Mutating a minibinder against a winged helix-turn-helix protein

The target was a winged helix-turn-helix domain-containing protein from Pseudomonadota.

Target sequence: MLPSYQDLMKPVLEAAKNEEVKLSNVVDLLAERFNLSEDERTELLPSGRQAAFTNRVGWAKTYLTKAGLLDSTRRGHFVITELGQDALISGEEINNQYLKHFDDFNAFTKQKNGDSSKVEETTLQRQTKFCARPTNKSTMN

Starting binder: QTYDEAWALVAADYPGYSPFHPKEGRRLKARAKAAGVSPAEFRRIAYDRIDRLSERLFEGDDEDEDEDD

Predicted structure:
């Protein structure tokens, strides 16, 4: 039973939490964490070029990178960003719905003026206690 | 088998790709139709193309060459 690429987003982000990691090592780590059988580890996609699990981990990493939660440091290597650390601390589910909070992600994937142009972001403004946040992207002027 | 059915199978096997490139499926279908490629052959070509793209993306290479055009 293989986890989906969205199920793998938080685990991938956690794997890069403390230091730079190599994607192939993260695949091995998560295969063990999810207790994959040998058959599940070696199951190939229809092209015959890549294991399905490896591909799902790779897409999780790619989506996180495009959202700004990971930074690609060198070939096959990545590390968590400040935004990624904030995401882990938030305790929220990390999936495509969560990634829509990030402008970089939306700019990259979204058809302009589509159904998704009306994203509401006011739900997190309920209380001033939540306002003790870093404001590295907000207007400081 | 129609081109739309072929693409649906590709998208189901590569769920991370389709939302990442929402227009690519339409573009690949149009090119396959213009070239007279059967839906089965279109499916095979799409799998190979998506695998090649994913290899670049997973390595952190963000070159956005769709292809030679």
């Amino acid at each position: 039973m293989l986890p989906s690429y969205q199920d793998l987003m938080k685990p991938v982000l956690e794997a890069a939490k403390n230091e730079e990691v190599k994607l192939s090592n993260v695949v091995d780590l998560l295969a063990e964490r999810f207790n994959l059988s040998e058959d599940e580890r070696t199951e190939l996609l229809p092209s015959g070029r890549q294991a399905a699990f490896t591909n799902r981990v790779g897409w999780a990493k790619t989506y996180l990178t495009k959202a700004g939660l990971l930074d690609s440091t060198r070939r096959g290597h990545f590390v968590i960003t400040e935004l990624g650390q904030d995401a882990l601390i938030s305790g929220e589910e990390i999936n495509n719905q969560y990634l829509k909070h990030f402008d970089d992600f939306n700019a990259f994937t979204k058809q302009k003026n589509g159904d998704s142009s009306k994203v509401e972001e006011t739900t997190l403004q309920r209380q001033t206690k939540f306002c003790a946040r870093p404001t590295n992207k907000s207007t400081m002027n | 088998q129609t081109y739309d059915e072929a693409w649906a199978l590709v998208a189901a096997d590569y769920p991370g790709y389709s939302p990442f490139h929402p227009k690519e499926g339409r573009r690949l279908k149009a090119r396959a139709k213009a070239a007279g490629v059967s839906p089965a052959e279109f499916r095979r070509i799409a799998y190979d193309r998506i695998d090649r793209l994913s290899e670049r993306l997973f390595e952190g290479d963000d070159e956005d060459e769709d292809e030679d055009d």

All structures and outcomes here were computed, and none was confirmed by experiment.

Step 1. D51->E lengthened an acid in the binder's third helix that hydrogen-bonded to target S47 and rested against R49. Predicted binding was essentially unchanged, so the starting design stayed as the reference, the best design so far. Glutamate kept both contacts and reached target L45, suggesting that this pose had room for either acid.

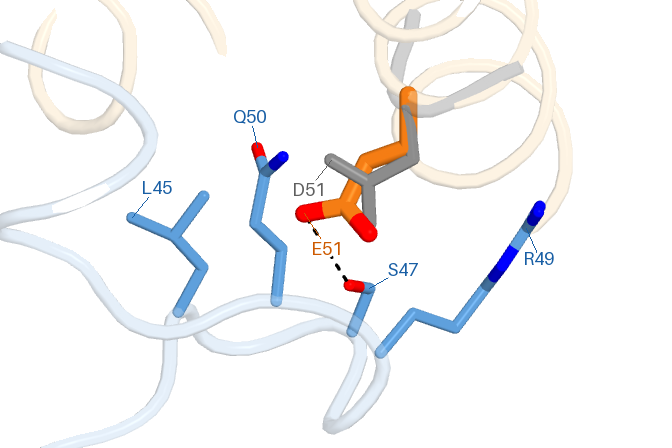
D51->E near target L45, S47, R49 and Q50, with the old binder laid onto the new pose, the old side chain gray, the new one orange and the target blue. Throughout, dashed lines are the polar contacts of just the one model drawn; the text goes by what most predictions agree on, which may be fewer bonds.

Step 2. Y14->M + D51->N + F58->H changed three contacting residues. Binder Y14 touched target L45 and, like D51, hydrogen-bonded to S47, while binder F58 lay against target L23, N55, G58 and W59. The variant was predicted to bind worse and was dropped. Its placement was too uncertain to read contacts from, though losing a hydroxyl, a charge and a hydrophobic ring together may have been too much.

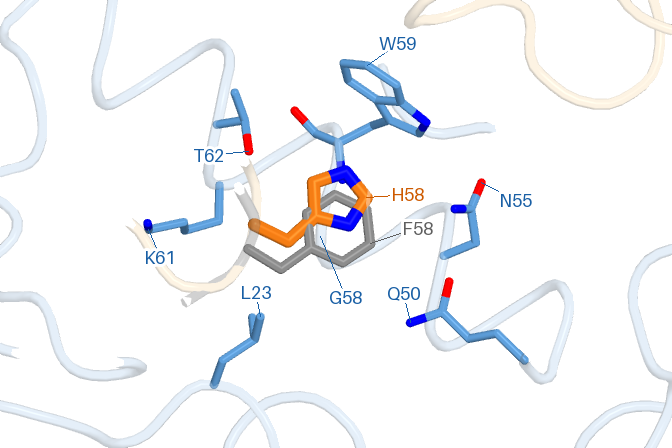
F58->H among target L23, Q50, N55, G58, W59, K61 and T62.

Step 3. F20->K + D51->S shortened binder residue 51 and replaced a loop phenylalanine nestled among target W59, T62, Y63, K66 and F108. The result was a large predicted loss, with no reliable pose. Lysine probably suited this aromatic patch poorly, especially beside target K66, but serine also removed the acid next to R49.

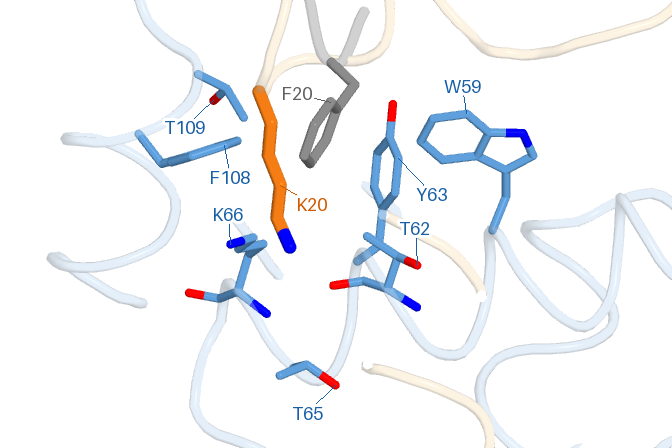
F20->K laid onto the earlier pose, with target W59, T62, Y63, T65, K66, F108 and T109.

Step 4. F20->I + P22->T + F58->Q replaced both of those binder phenylalanines, plus a loop proline with no stable contact. Predicted binding was reduced, and the reference stood. No trustworthy pose emerged, leaving the cause unresolved.

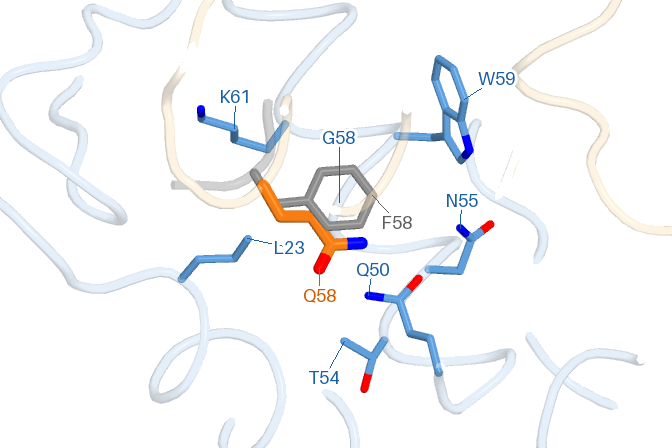
F58->Q beside target L23, Q50, T54, N55, G58, W59 and K61.

Step 5. F20->L + K23->N + Y47->S altered the binder's contact with the aromatic patch, along with K23, which touched target Q111, and Y47, which touched target P46. Predicted binding was about level, and nothing was kept. Leucine still met target W59, Y63 and F108, while the asparagine only grazed target S116 and the serine had no steady partner. Leucine apparently could stand in for the ring, and the other two original contacts seemed dispensable.

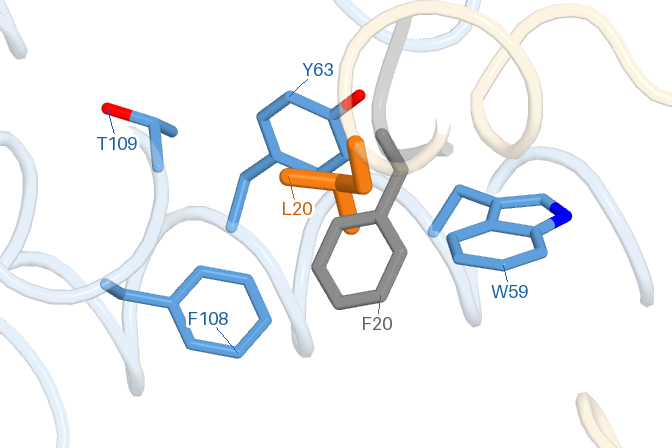
F20->L against target W59, Y63, F108 and T109, with the old binder laid onto the new pose.

Step 6. F58->A removed the binder ring lying across target L23, N55, G58 and W59. This single mutation was predicted to bind better and became the reference. Alanine touched target G58 and retained the backbone hydrogen bond to K61. Elsewhere, binder Y14 reached target N55, and binder D51 gained packing with S47 and a backbone hydrogen bond to Q50. A small side chain facing the target's glycine probably let the helix settle better, even though the ring had touched more residues.

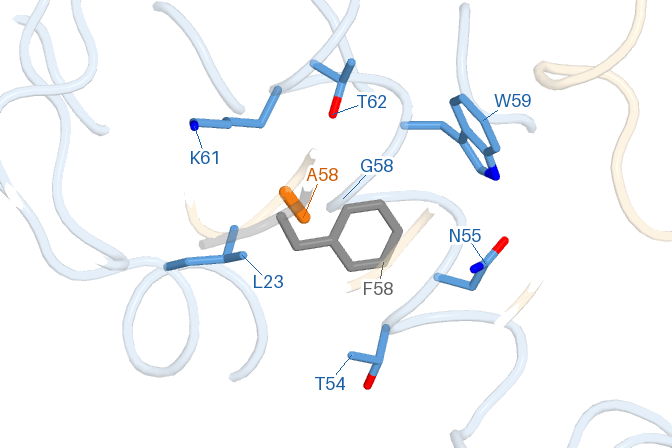
F58->A with target L23, T54, N55, G58, W59, K61 and T62.

Step 7. S18->A + P19->D + E59->L came next. Binder S18 had no regular partner, P19 brushed target Y5, Y63 and T109, and E59 lay against target R75 while hydrogen-bonding to G76. The set gave a predicted gain and was carried forward. In a shifted pose, binder D19 hydrogen-bonded to target Y5, A18 stayed free, and L59 kept the R75 contact and the backbone pairing with G76. The new bond may have helped, as may leucine's fit along the arginine's nonpolar stem, but neither was tested alone.

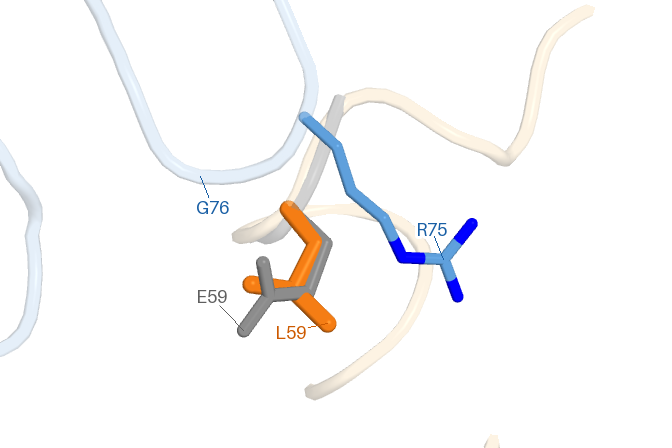
E59->L next to target R75 and G76.

Step 8. D61->E extended a binder loop acid that formed a salt bridge with target R75. It was computed to be roughly neutral and was not kept. The bridge survived, and binder E63 gained another with target K112. Flexible partners could presumably accommodate either length.

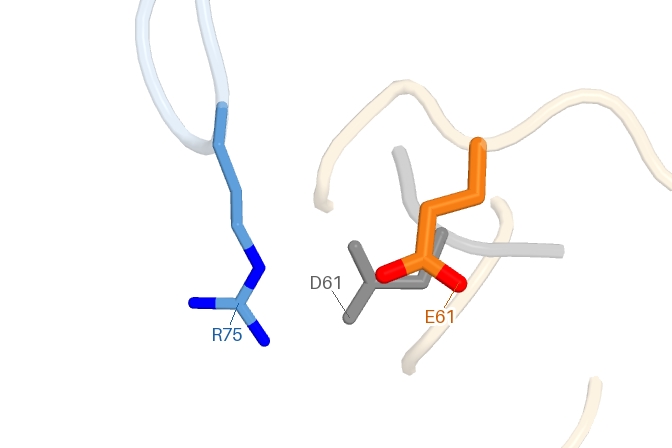
D61->E facing target R75.

Step 9. Y47->N + E65->D replaced the binder tyrosine resting on target P46 and S47 and shortened a tail acid with no lasting contact. Predicted binding improved, making this the reference. Asparagine only skimmed the same residues and D65 remained free, but the pose moved and binder S54 recovered a hydrogen bond to target Q50 lost in step 7. The mutated residues' own contacts did not explain the gain.

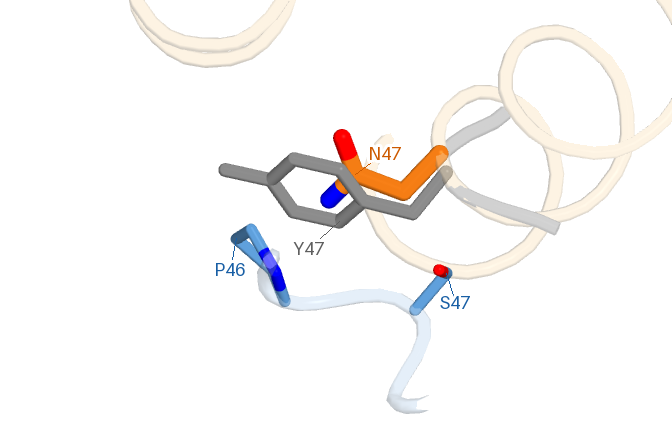
Y47->N beside target P46 and S47.

Step 10. D13->R + F20->I + L59->V changed binder residues touching target P46, Y63 and F108, and R75 and G76, respectively. The combination was computed to be strongly unfavorable and was discarded. Arginine still met P46 and isoleucine still reached the aromatic patch, but the backbone bonds from binder 20 to Y63 and binder 59 to G76 disappeared. The shifted pose also cost binder D51 and S54 hydrogen bonds to target Q50. Side chains branching close to the backbone may have disturbed these spots, although the charge reversal could also have contributed.

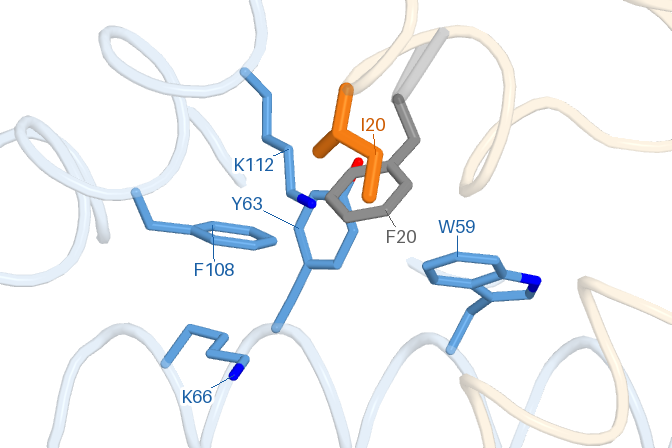
F20->I among target W59, Y63, K66, F108 and K112.

Step 11. Y17->W + L59->F + G60->D enlarged three binder residues: Y17 on target W59, L59 at R75 and G76, and G60, which lightly touched K61 and S72. This variant was predicted to bind much worse and was set aside. Tryptophan stayed on target W59, and aspartate gained a salt bridge to K61 and a hydrogen bond to S72. However, phenylalanine moved to target L23, T54 and G58, abandoning G76, while binder D51 lost its hold on Q50. The displacement likely outweighed the new polar contacts.

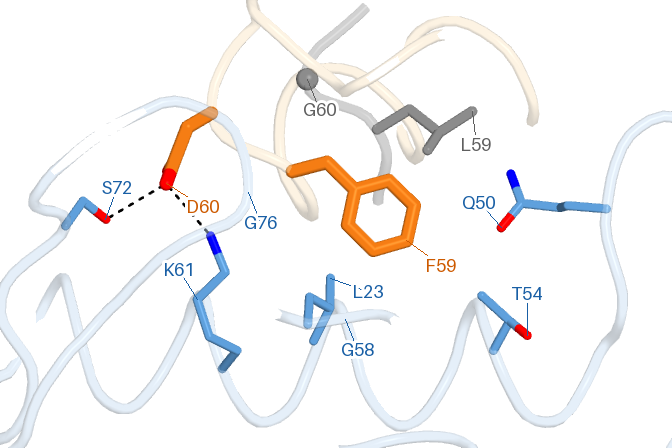
L59->F and G60->D with target L23, Q50, T54, G58, K61, S72 and G76.

Step 12. Y17->M + R44->Q + N47->Y replaced the binder ring on target W59, neutralized an arginine with no steady contact, and restored tyrosine where asparagine had skimmed P46 and S47. The outcome was a predicted gain, and all three entered the reference. Binder M17 kept the W59 contact, Y47 again covered P46 and S47, and Q44 stayed free. As the pose shifted, binder P15 joined in on W59 and D19 switched its hydrogen bond from target Y5 to Y63. Flexible methionine may have let the loop reseat. Since changes both from and to tyrosine accompanied gains, position 47 showed no clear preference.

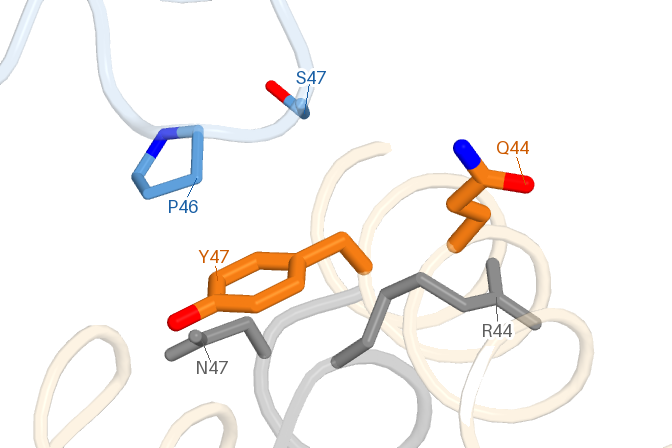
N47->Y and R44->Q, with target P46 and S47.

Step 13. Y14->N + D48->V + S54->A altered binder Y14, which lay against target L45 and N55, D48, which grazed R49, and S54, which hydrogen-bonded to Q50 and N55 and touched W59. Predicted binding fell sharply, and the reference held. Asparagine hardly reached L45, valine made only glancing contacts, and alanine retained just W59. Losing the ring's packing and the serine's bonds were both plausible causes.

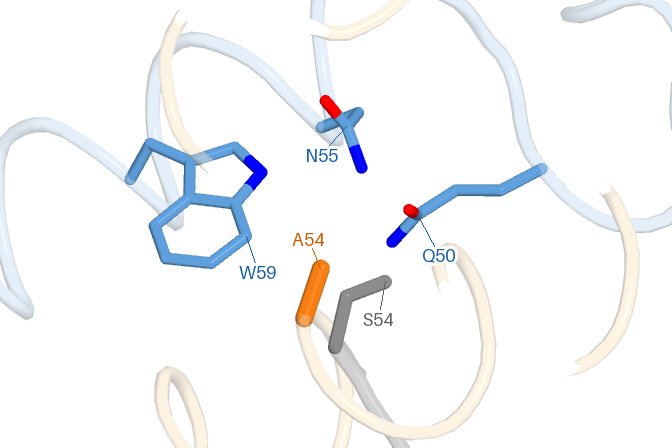
S54->A near target Q50, N55 and W59.

Step 14. D48->V + D51->E + S54->A repeated two of those mutations and lengthened binder D51, by now hydrogen-bonded to target S47 and Q50 and salt-bridged to R49. This too was computed to be highly unfavorable and was dropped. The pose shifted and valine met R49, but glutamate held only L45 and S47, and alanine again lacked the serine's bonds. Though neutral in step 1, the longer acid may no longer have fitted the network that had formed since.

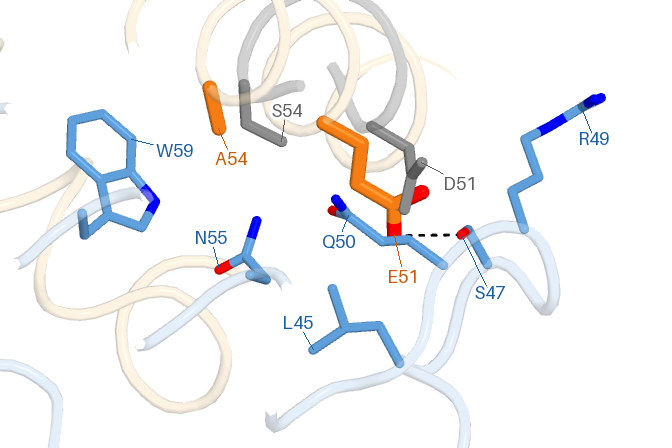
D51->E and S54->A with target L45, S47, R49, Q50, N55 and W59.

Step 15. Y14->N + A35->R + D51->E combined the changes at the binder's L45-facing tyrosine and that networked aspartate with one at a noncontacting alanine in its second helix. A large predicted loss ruled it out. Arginine found no steady partner, asparagine only brushed target L45 and N55, and glutamate again lost R49 and Q50. With binder S54 and D48 intact, suspicion fell on positions 14 and 51.

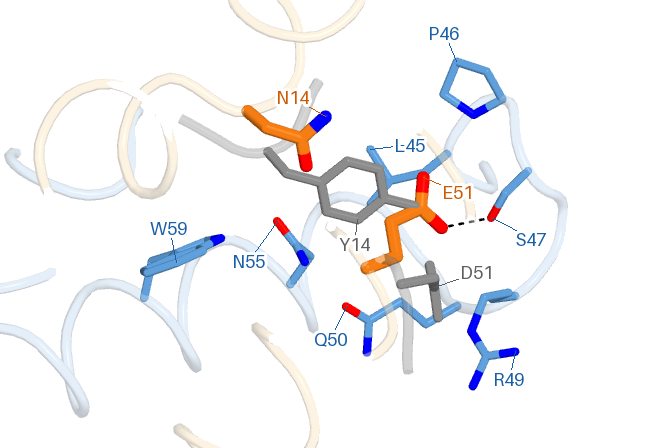
D51->E and Y14->N with target L45, P46, S47, R49, Q50, N55 and W59.

Step 16. A11->M + Y14->N + H21->F paired the same tyrosine replacement with mutations at two binder positions lacking stable contacts. Predicted binding was greatly reduced, and the variant was rejected. Neither new hydrophobic residue engaged the target. Asparagine hydrogen-bonded to target N55 and W59 but left L45, and binder D51 lost its R49 salt bridge. The new bonds seemingly could not replace the ring, although Y14->N was never tested alone.

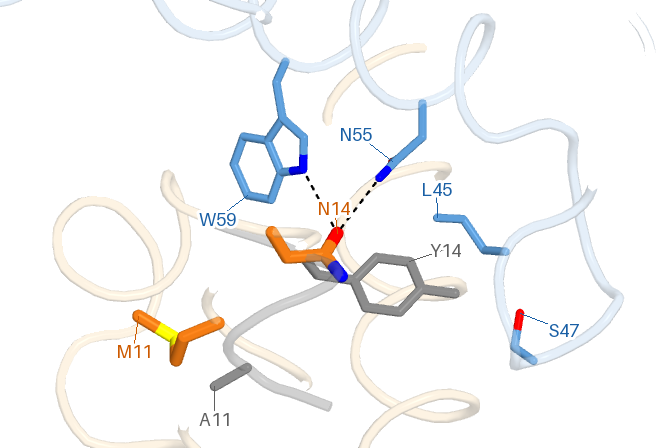
Y14->N and A11->M, with target L45, S47, N55 and W59.

The best design overall came from step 12 and was predicted to bind far better than the start, with a confidently modelled interface. It carried Y17->M + S18->A + P19->D + R44->Q + F58->A + E59->L + E65->D.

Final binder: QTYDEAWALVAADYPGMADFHPKEGRRLKARAKAAGVSPAEFRQIAYDRIDRLSERLALGDDEDDDEDD

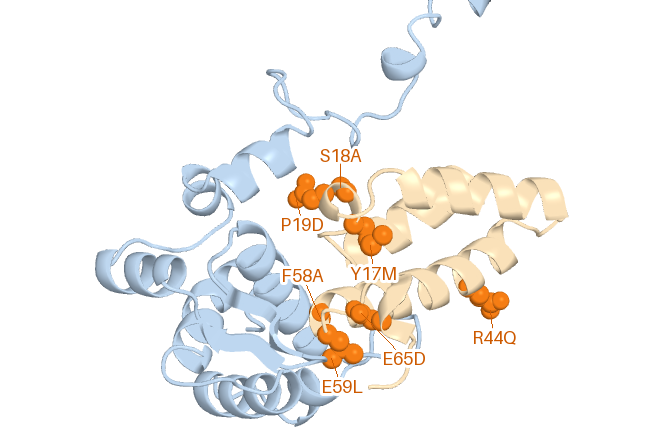
The final complex, with the target pale blue, the binder pale orange and side chains differing from the start as orange spheres.

For this target, the predictions favored nonpolar cover over W59, Y63 and F108, supplied mainly by binder F20 (leucine was tolerated), with P15, M17 and L57 around W59. They also favored tyrosine at binder 14 against target L45 and N55, and short polar side chains, D51 and S54, for the target's S47, R49, Q50 and N55. Alanine at binder 58, facing target G58, was the only predicted gain traced to a single mutation. Leucine at binder 59 preserved the backbone pairing with target G76, and acids at binder 55 and 61 complemented R49 and R75.

The choices to avoid, inferred from combined mutations, were asparagine at binder 14, lysine or isoleucine at 20, alanine at 54, valine or phenylalanine at 59, and glutamate at 51 once its polar network had formed.